# Reading side-chain substitutions in a nanobody against a Streptomyces regulator

Target, a helix-turn-helix transcriptional regulator from Streptomyces: MRPSASPYCPYCKLGEPERWDNETEWIRQGFLRIPDLTDRELEMFKEMTCGPSNEELGKRLGMTVRTVKFHLENMRGKLGGLSRVQTCLLAVHHRIATCPAGHV

Starting nanobody: DVQLVESGGGLVQAGGSLRLSCAASGFTFSDYLMYWGRQAPGKGREWVSFIDFHSIIEAYASSVKGRFTISRDNAKNTLYLQMNNLKPEDTALYYCAKISESPSERRISWGQGTQVTVSS

Computed backbone of the complex, before any changes:
Amino acid sequence: MRPSASPYCPYCKLGEPERWDNETEWIRQGFLRIPDLTDRELEMFKEMTCGPSNEELGKRLGMTVRTVKFHLENMRGKLGGLSRVQTCLLAVHHRIATCPAGHV
Amino acid sequence: DVQLVESGGGLVQAGGSLRLSCAASGFTFSDYLMYWGRQAPGKGREWVSFIDFHSIIEAYASSVKGRFTISRDNAKNTLYLQMNNLKPEDTALYYCAKISESPSERRISWGQGTQVTVSS
């Protein structure tokens, strides 16, 4: 159970379990599949927290744009068929969940 | 050395319940995401559930959602899986896992596993 209400959590105010489940399910399913990413896919996934372009990903990772698209498509499929935006959002949630100090 | 030791498995009739435990040592348990996985005979490994270190986010494979509950006790360095309404399809070797990530490396540490057998 989370501590008392946070100003950054609009879902704490909704009080509707079925809606909450539906709206957050893709996040939970994505989390469950992150361990299935290859090391290269995970490296790219971690770089998506800032919503980079394919060109920026290629520059950061030493890949061509074609190779970025290939890995991104494979990654998204493994994570449950997420959109690009959902994948970036999942990456932010993953960083929050794996940082012991809770930094974003 | 990282060690993960699962216990609580056994033979149970369909509809029954078991509670698995995973005792962790050799690392700061409260700093890590923890997973339960399983492997049925002749099948590939399947992730069953995970829990974050704040116990805020929990996830379950669709085949077990509503029947299994993951929890952790950071003071005791122990991960749990409460399994209710067990089915023959749940028969598998169950193991806990710790995932360590750094900028240059991801490492998955596994326990030896505990066998769960569900008879019809």
């Amino acid at each position: 159970m989370r501590p008392s209400a946070s100003p950054y959590c609009p879902y704490c105010k909704l009080g509707e379990p079925e809606r909450w489940d539906n709206e957050t399910e893709w996040i939970r399913q994505g989390f469950l599949r992150i361990p299935d990413l290859t090391d290269r896919e995970l490296e790219m996934f971690k770089e998506m927290t800032c919503g980079p372009s394919n060109e920026e990903l290629g520059k950061r990772l030493g890949m061509t744009v074609r190779t970025v698209k290939f890995h991104l498509e494979n990654m998204r499929g493994k994570l449950g068929g997420l959109s690009r935006v959902q994948t970036c959002l999942l990456a932010v949630h993953h960083r929050i969940a794996t940082c012991p100090a809770g930094h974003v | 050395d990282v060690q993960l030791v699962e216990s609580g498995g056994g033979l149970v009739q369909a509809g029954g319940s078991l509670r698995l435990s995973c005792a962790a040592s050799g690392f700061t348990f409260s700093d890590y995401l923890m997973y339960w996985g399983r492997q049925a005979p002749g099948k590939g490994r399947e992730w069953v559930s995970f829990i974050d270190f704040h116990s805020i986010i929990e996830a379950y494979a669709s085949s077990v959602k509503g029947r299994f509950t993951i929890s952790r006790d950071n003071a005791k360095n122990t991960l749990y899986l409460q399994m209710n309404n067990l089915k023959p399809e749940d028969t598998a070797l169950y193991y806990c896992a710790k995932i360590s990530e750094s900028p240059s490396e991801r490492r998955i540490s596994w326990g030896q596993g505990t066998q769960v057998t569900v008879s019809s």

Every structure and binding outcome here was computed, and none came from experiment. Residues are numbered sequentially along each chain, without an antibody numbering scheme.

The mostly helical site lay within target residues E25 to K46 and H93 to P100. Nanobody Y35, W47, F50 and I57 gathered around the hydrophobic patch of target F31, L32 and P35, while nanobody F53 covered target A97 through P100. In CDR3, E101 formed a salt bridge with target K46. Each variant was built on and compared with the baseline, the best design up to that point.

## Variant 1

The modeled complex suggested that L33->Q with A59->E left binding about unchanged. In CDR1, Q33 kept leucine's contact with target T98 but lost A97. In CDR2, A59 had rested against target R28, whereas E59 touched target F31 and hydrogen-bonded to H93. The pose shifted, exchanging other contacts without clear benefit, and the baseline stayed.

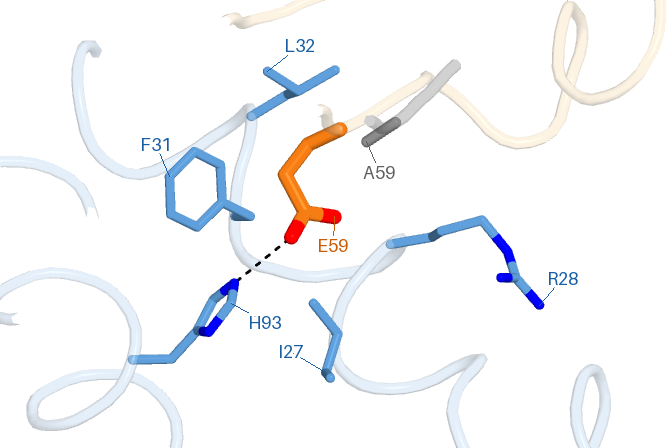
A59->E near target R28, F31 and H93, with the old side chain gray, the new one orange and target residues blue. The close-ups each come from a single predicted structure, whose polar contacts are dashed; the description keeps to bonds found in a majority of the models.

## Variant 2

For D52->E with R106->K, the predicted verdict was neutral for binding. Either acid at CDR2 position 52 only grazed target A97. In CDR3, K106 lost arginine's hydrogen bonds to the target backbone at I34 and L37, and its packing against P35 and L42. Nanobody R107 picked up the bond to I34, perhaps compensating. Neither substitution was kept.

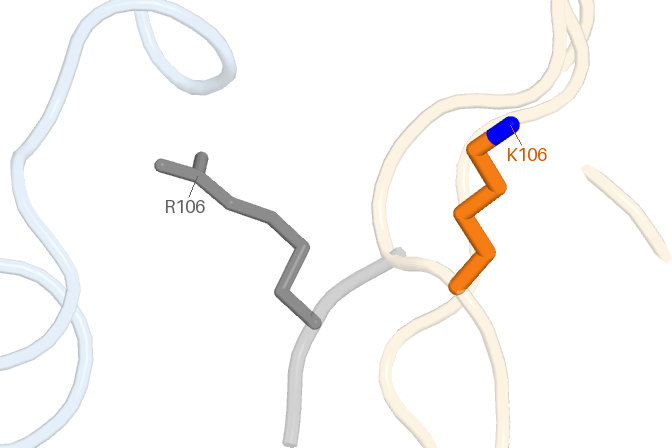
R106->K, with the old nanobody superimposed on the new pose.

## Variant 3

With F53->E and S55->N in CDR2, recognition of the target was predicted to deteriorate sharply, and both were dropped. No reliable pose emerged. F53 had covered target A97 through P100, while S55 had only brushed target M1. Putting a charge against that largely nonpolar stretch was a plausible cause, though the substitutions were not tested separately.

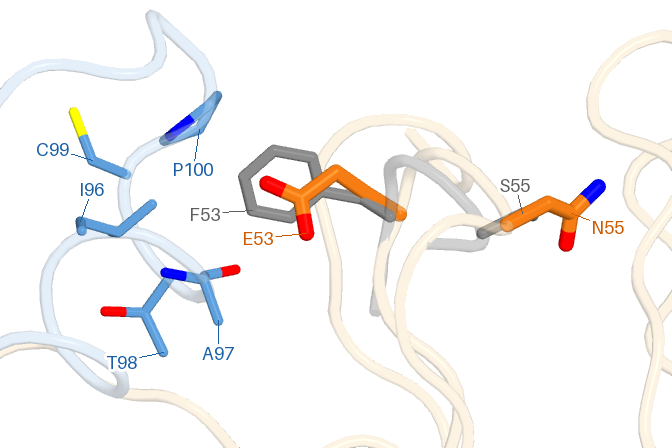
F53->E and S55->N overlaid on the earlier pose, beside target I96 through P100.

## Variant 4

The model suggested that H54->R with E101->T tightened binding, and this became the baseline. CDR2 position 54 made no lasting contact before or after. E101 had packed against target L42, paired with K46 and hydrogen-bonded to H94, while the shorter threonine scarcely reached the latter two.

Meanwhile, nanobody R107 gained a salt bridge to target D39, a hydrogen bond to the L37 backbone and packing against L42. This CDR3 rearrangement may have outweighed the losses, but neither substitution could be credited alone.

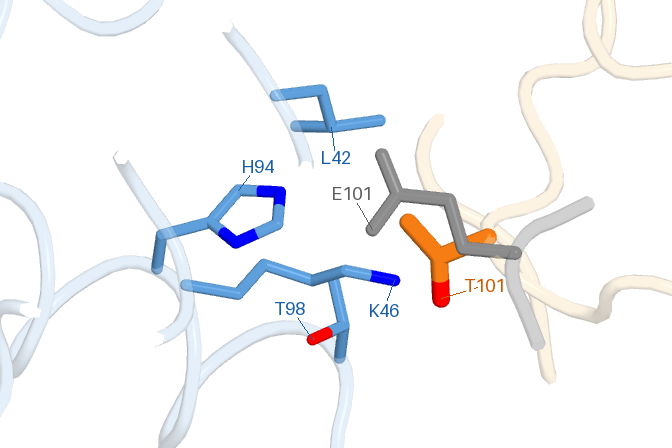
E101->T among target L42, K46, H94 and T98.

## Variant 5

The computed verdict on I56->D with R107->Y was strongly destabilizing for binding, so the baseline stood. I56 in CDR2 had no stable target contact, whereas replacing R107 removed the charge that paired with target D39. Without a trustworthy pose, the contacts could not show which substitution mattered.

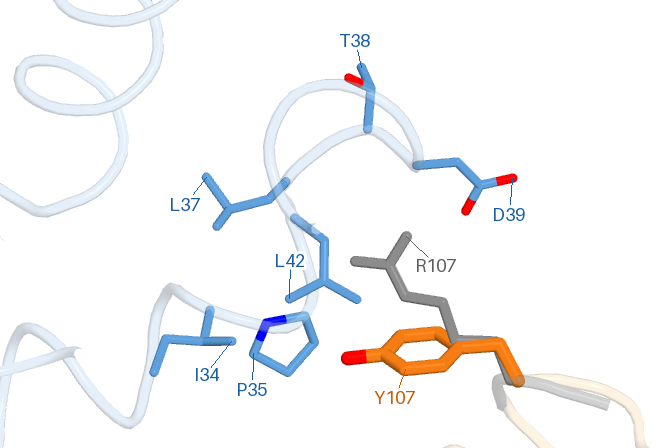
R107->Y overlaid on the earlier pose, near target L37, D39 and L42.

## Variant 6

With I108->R, recognition was expected to deteriorate greatly, and the substitution was discarded. This CDR3 isoleucine had only skimmed target P35, and the variant could not be placed with confidence. So slight a contact did not explain the loss; the long, charged side chain may have disturbed the loop.

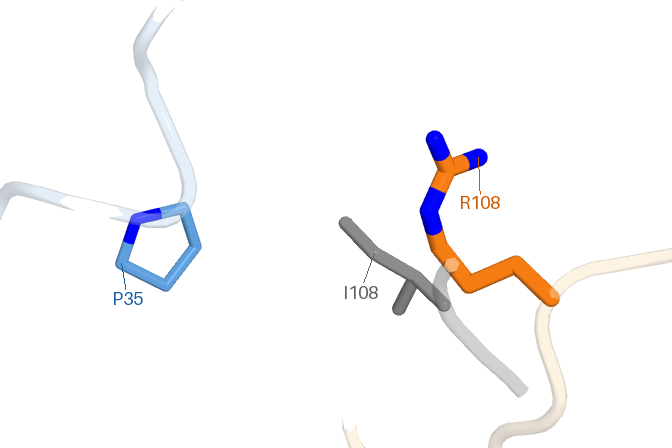
I108->R overlaid on the earlier pose, beside target P35.

## Variant 7

The modeled complex indicated that R107->L loosened binding. Leucine still lay against target L42, but could supply neither the salt bridge to target D39 nor the hydrogen bond to the L37 backbone. This single substitution suggested that hydrophobic packing alone could not replace arginine's polar contacts. R107 was retained.

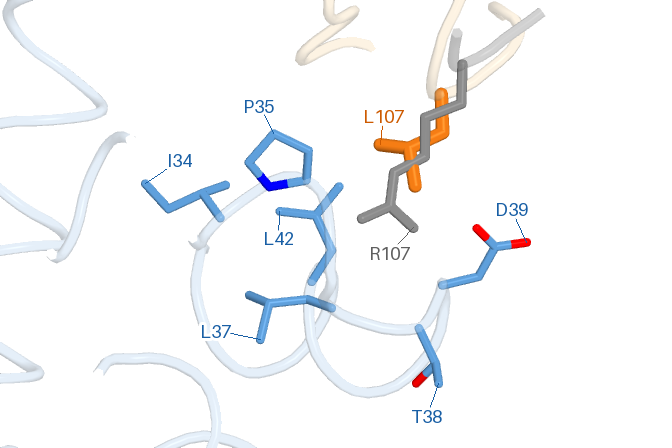
R107->L near target L37, D39 and L42.

## Variant 8

For F50->E with T101->N, the prediction was strongly destabilizing for binding, and neither was kept. No dependable pose was found. F50 in CDR2 had rested on target F31 and L32, while nanobody T101 hardly touched the target. Burying a carboxylate against hydrophobic residues is usually costly, although the asparagine could also have contributed.

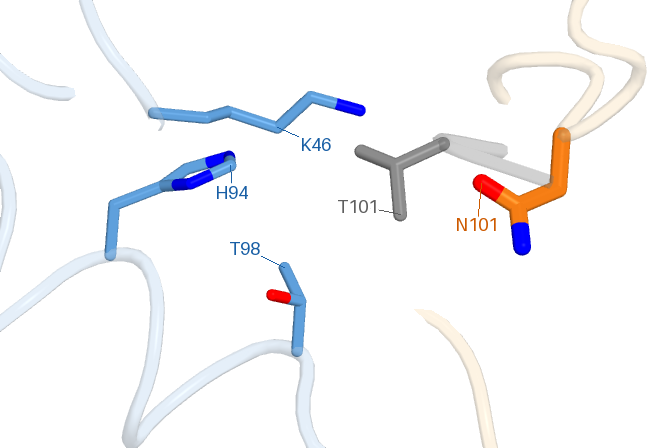
T101->N overlaid on the earlier pose, near target K46, H94 and T98.

## Variant 9

With F50->L and R107->Y, recognition was predicted to continue about unaltered, leaving the baseline in place. Leucine preserved the packing against target F31 and L32. Tyrosine lost the bonds to target D39 and L37, but stayed against L42 and hydrogen-bonded to H94, possibly making up the difference. The salt bridge thus appeared dispensable in this combination.

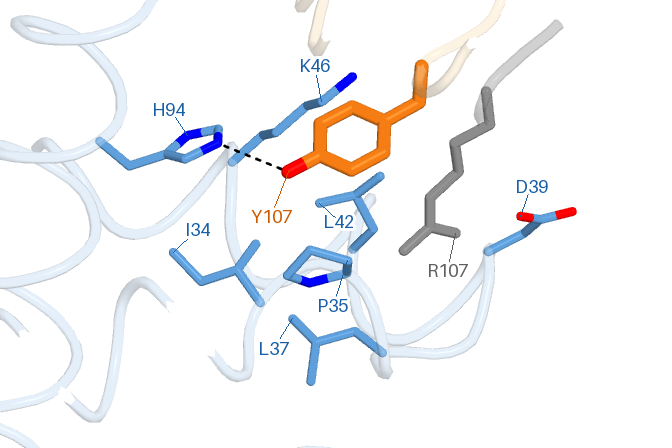
R107->Y near target D39, L42 and H94.

## Variant 10

The model suggested that I56->M did not appreciably change binding. Methionine reached target R2, where isoleucine had made no persistent contact. Chain ends are often mobile, which may explain why this added contact counted for little. The substitution was not carried forward.

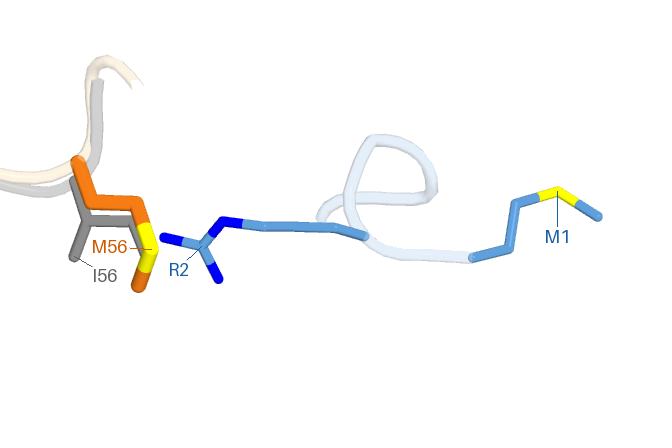
I56->M beside target M1 and R2.

## Variant 11

The computed verdict on T101->P with R107->P was strongly destabilizing for binding, and both were set aside. The complex had no reliable pose. Proline restricts the backbone and lacks an amide hydrogen, so the pair may have distorted CDR3, besides removing the arginine that engaged target L37, D39 and L42.

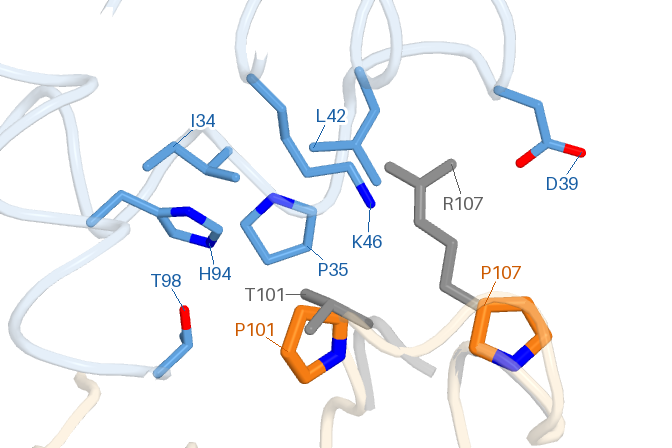
T101->P and R107->P overlaid on the earlier pose, near target D39, L42, K46 and H94.

## Variant 12

With L33->A and I57->M, recognition was predicted to improve greatly, and both entered the baseline. L33 had pressed against target T98, whereas alanine only grazed target A97 and T98. M57 kept isoleucine's contact with target F31 and also reached R28.

Nanobody D31 and F53 regained target P100, and nanobody D52 settled against target A97. A smaller residue at 33 may have let the loops sit closer, or flexible methionine may have fitted better; their shares remained unresolved.

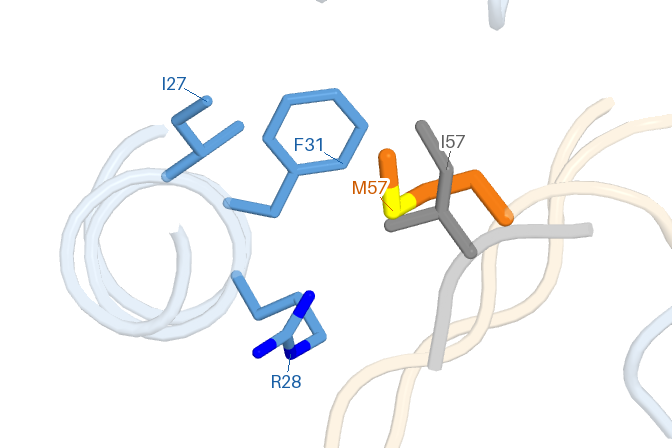
I57->M beside target I27, R28 and F31.

## Variant 13

The modeled complex suggested that I99->Y tightened binding, and it was carried forward. This CDR3 isoleucine had touched target P35. Tyrosine instead lay against target H94 and T98 and hydrogen-bonded to H94, while nanobody T101 also gained packing on that histidine. A ring tipped with a hydroxyl seemed well suited to this partly polar surface.

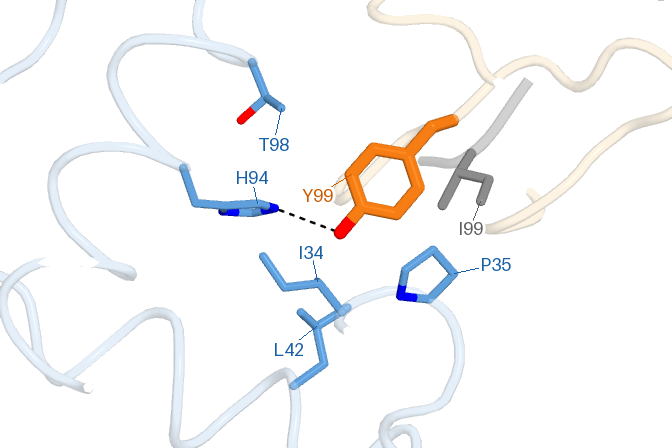
I99->Y among target P35, H94 and T98.

## Variant 14

For Y35->W, the predicted verdict was strongly destabilizing for binding, so tyrosine stayed. In CDR1, Y35 had hydrogen-bonded to the target F31 backbone and nestled against F31, L32 and P35. Tryptophan bonded to the target L32 backbone instead and lost the packing on that residue. Contacts elsewhere were both gained and lost, suggesting that the larger ring upset a close fit.

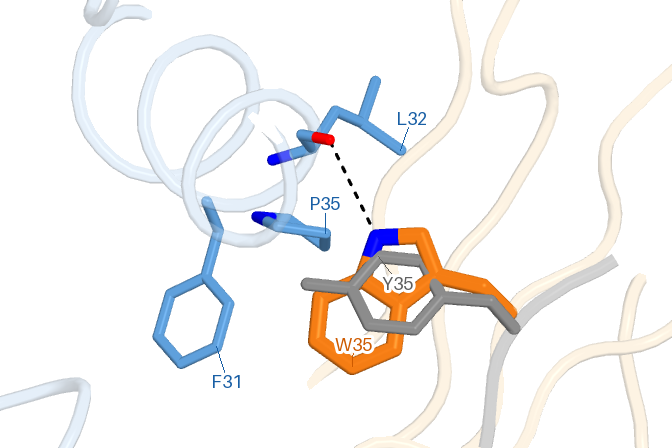
Y35->W beside target F31, L32 and P35.

## Variant 15

With F53->R and R107->Y, recognition was expected to deteriorate, and the baseline held. R53 hydrogen-bonded to the target backbone at C99 and P100, but gave up phenylalanine's packing on A97, T98 and C99. Y107 bonded to the target backbone at P35 and L37, without the D39 salt bridge. The new hydrogen bonds apparently did not repay the combined losses.

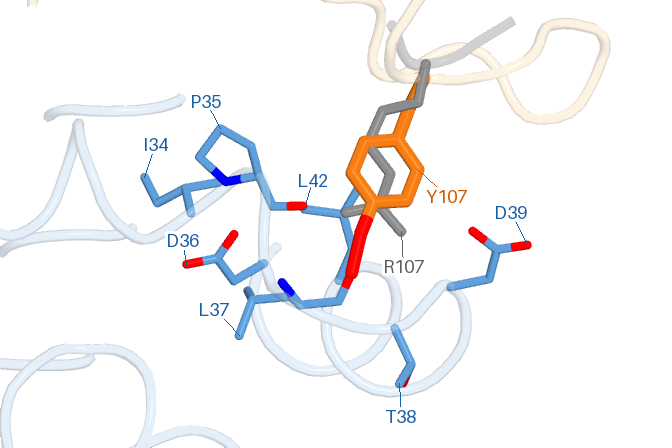
R107->Y near target P35, L37, D39 and L42.

## Variant 16

The model indicated that F50->Y with R107->G loosened binding, and neither was adopted. Y50 kept target F31 but lost A97. Glycine, having no side chain, gave up arginine's contacts with target L37, T38, D39 and L42. That loss offered a likely explanation, though the added hydroxyl at position 50 could also have mattered.

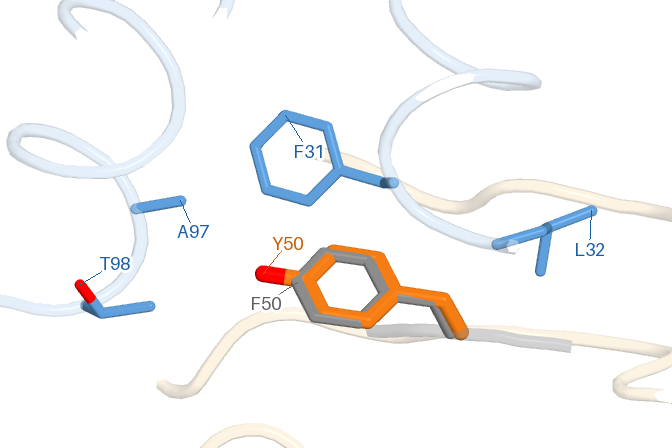
F50->Y among target F31, L32, A97 and T98.

## What the predictions favored

The best design carried L33->A, H54->R, I57->M, I99->Y and E101->T, and was predicted to bind far better than the start.

Final nanobody: DVQLVESGGGLVQAGGSLRLSCAASGFTFSDYAMYWGRQAPGKGREWVSFIDFRSIMEAYASSVKGRFTISRDNAKNTLYLQMNNLKPEDTALYYCAKYSTSPSERRISWGQGTQVTVSS

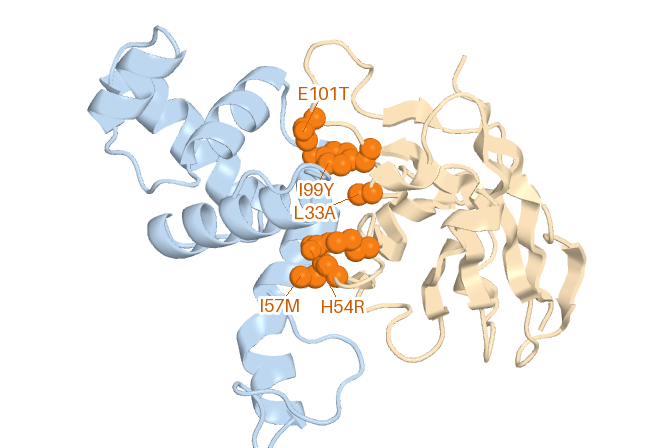
The whole final complex, with the target pale blue, the nanobody pale orange and side chains that differ from the start as orange spheres.

The predictions favored a nonpolar face over target F31, L32 and P35, supplied by nanobody Y35, W47, F50 and M57. Position 35 preferred tyrosine, with its hydrogen bond to the target backbone, while position 50 accepted leucine in one pairing. Nanobody F53 provided broad packing over target A97 through P100, and a small residue at 33 was favored together with methionine at 57.

In CDR3, the models preferred tyrosine at 99 against target H94, and arginine at 107 to join target D39, L42 and the nearby backbone. Threonine at 101 was favored only as part of a pair with R54.

The clearest substitutions to avoid, on these predictions, were tryptophan at 35, arginine at 108 and leucine at 107. Charges at 50, 53 or 56, prolines at 101 and 107, and glycine at 107 also fared poorly, although each was seen only alongside another change.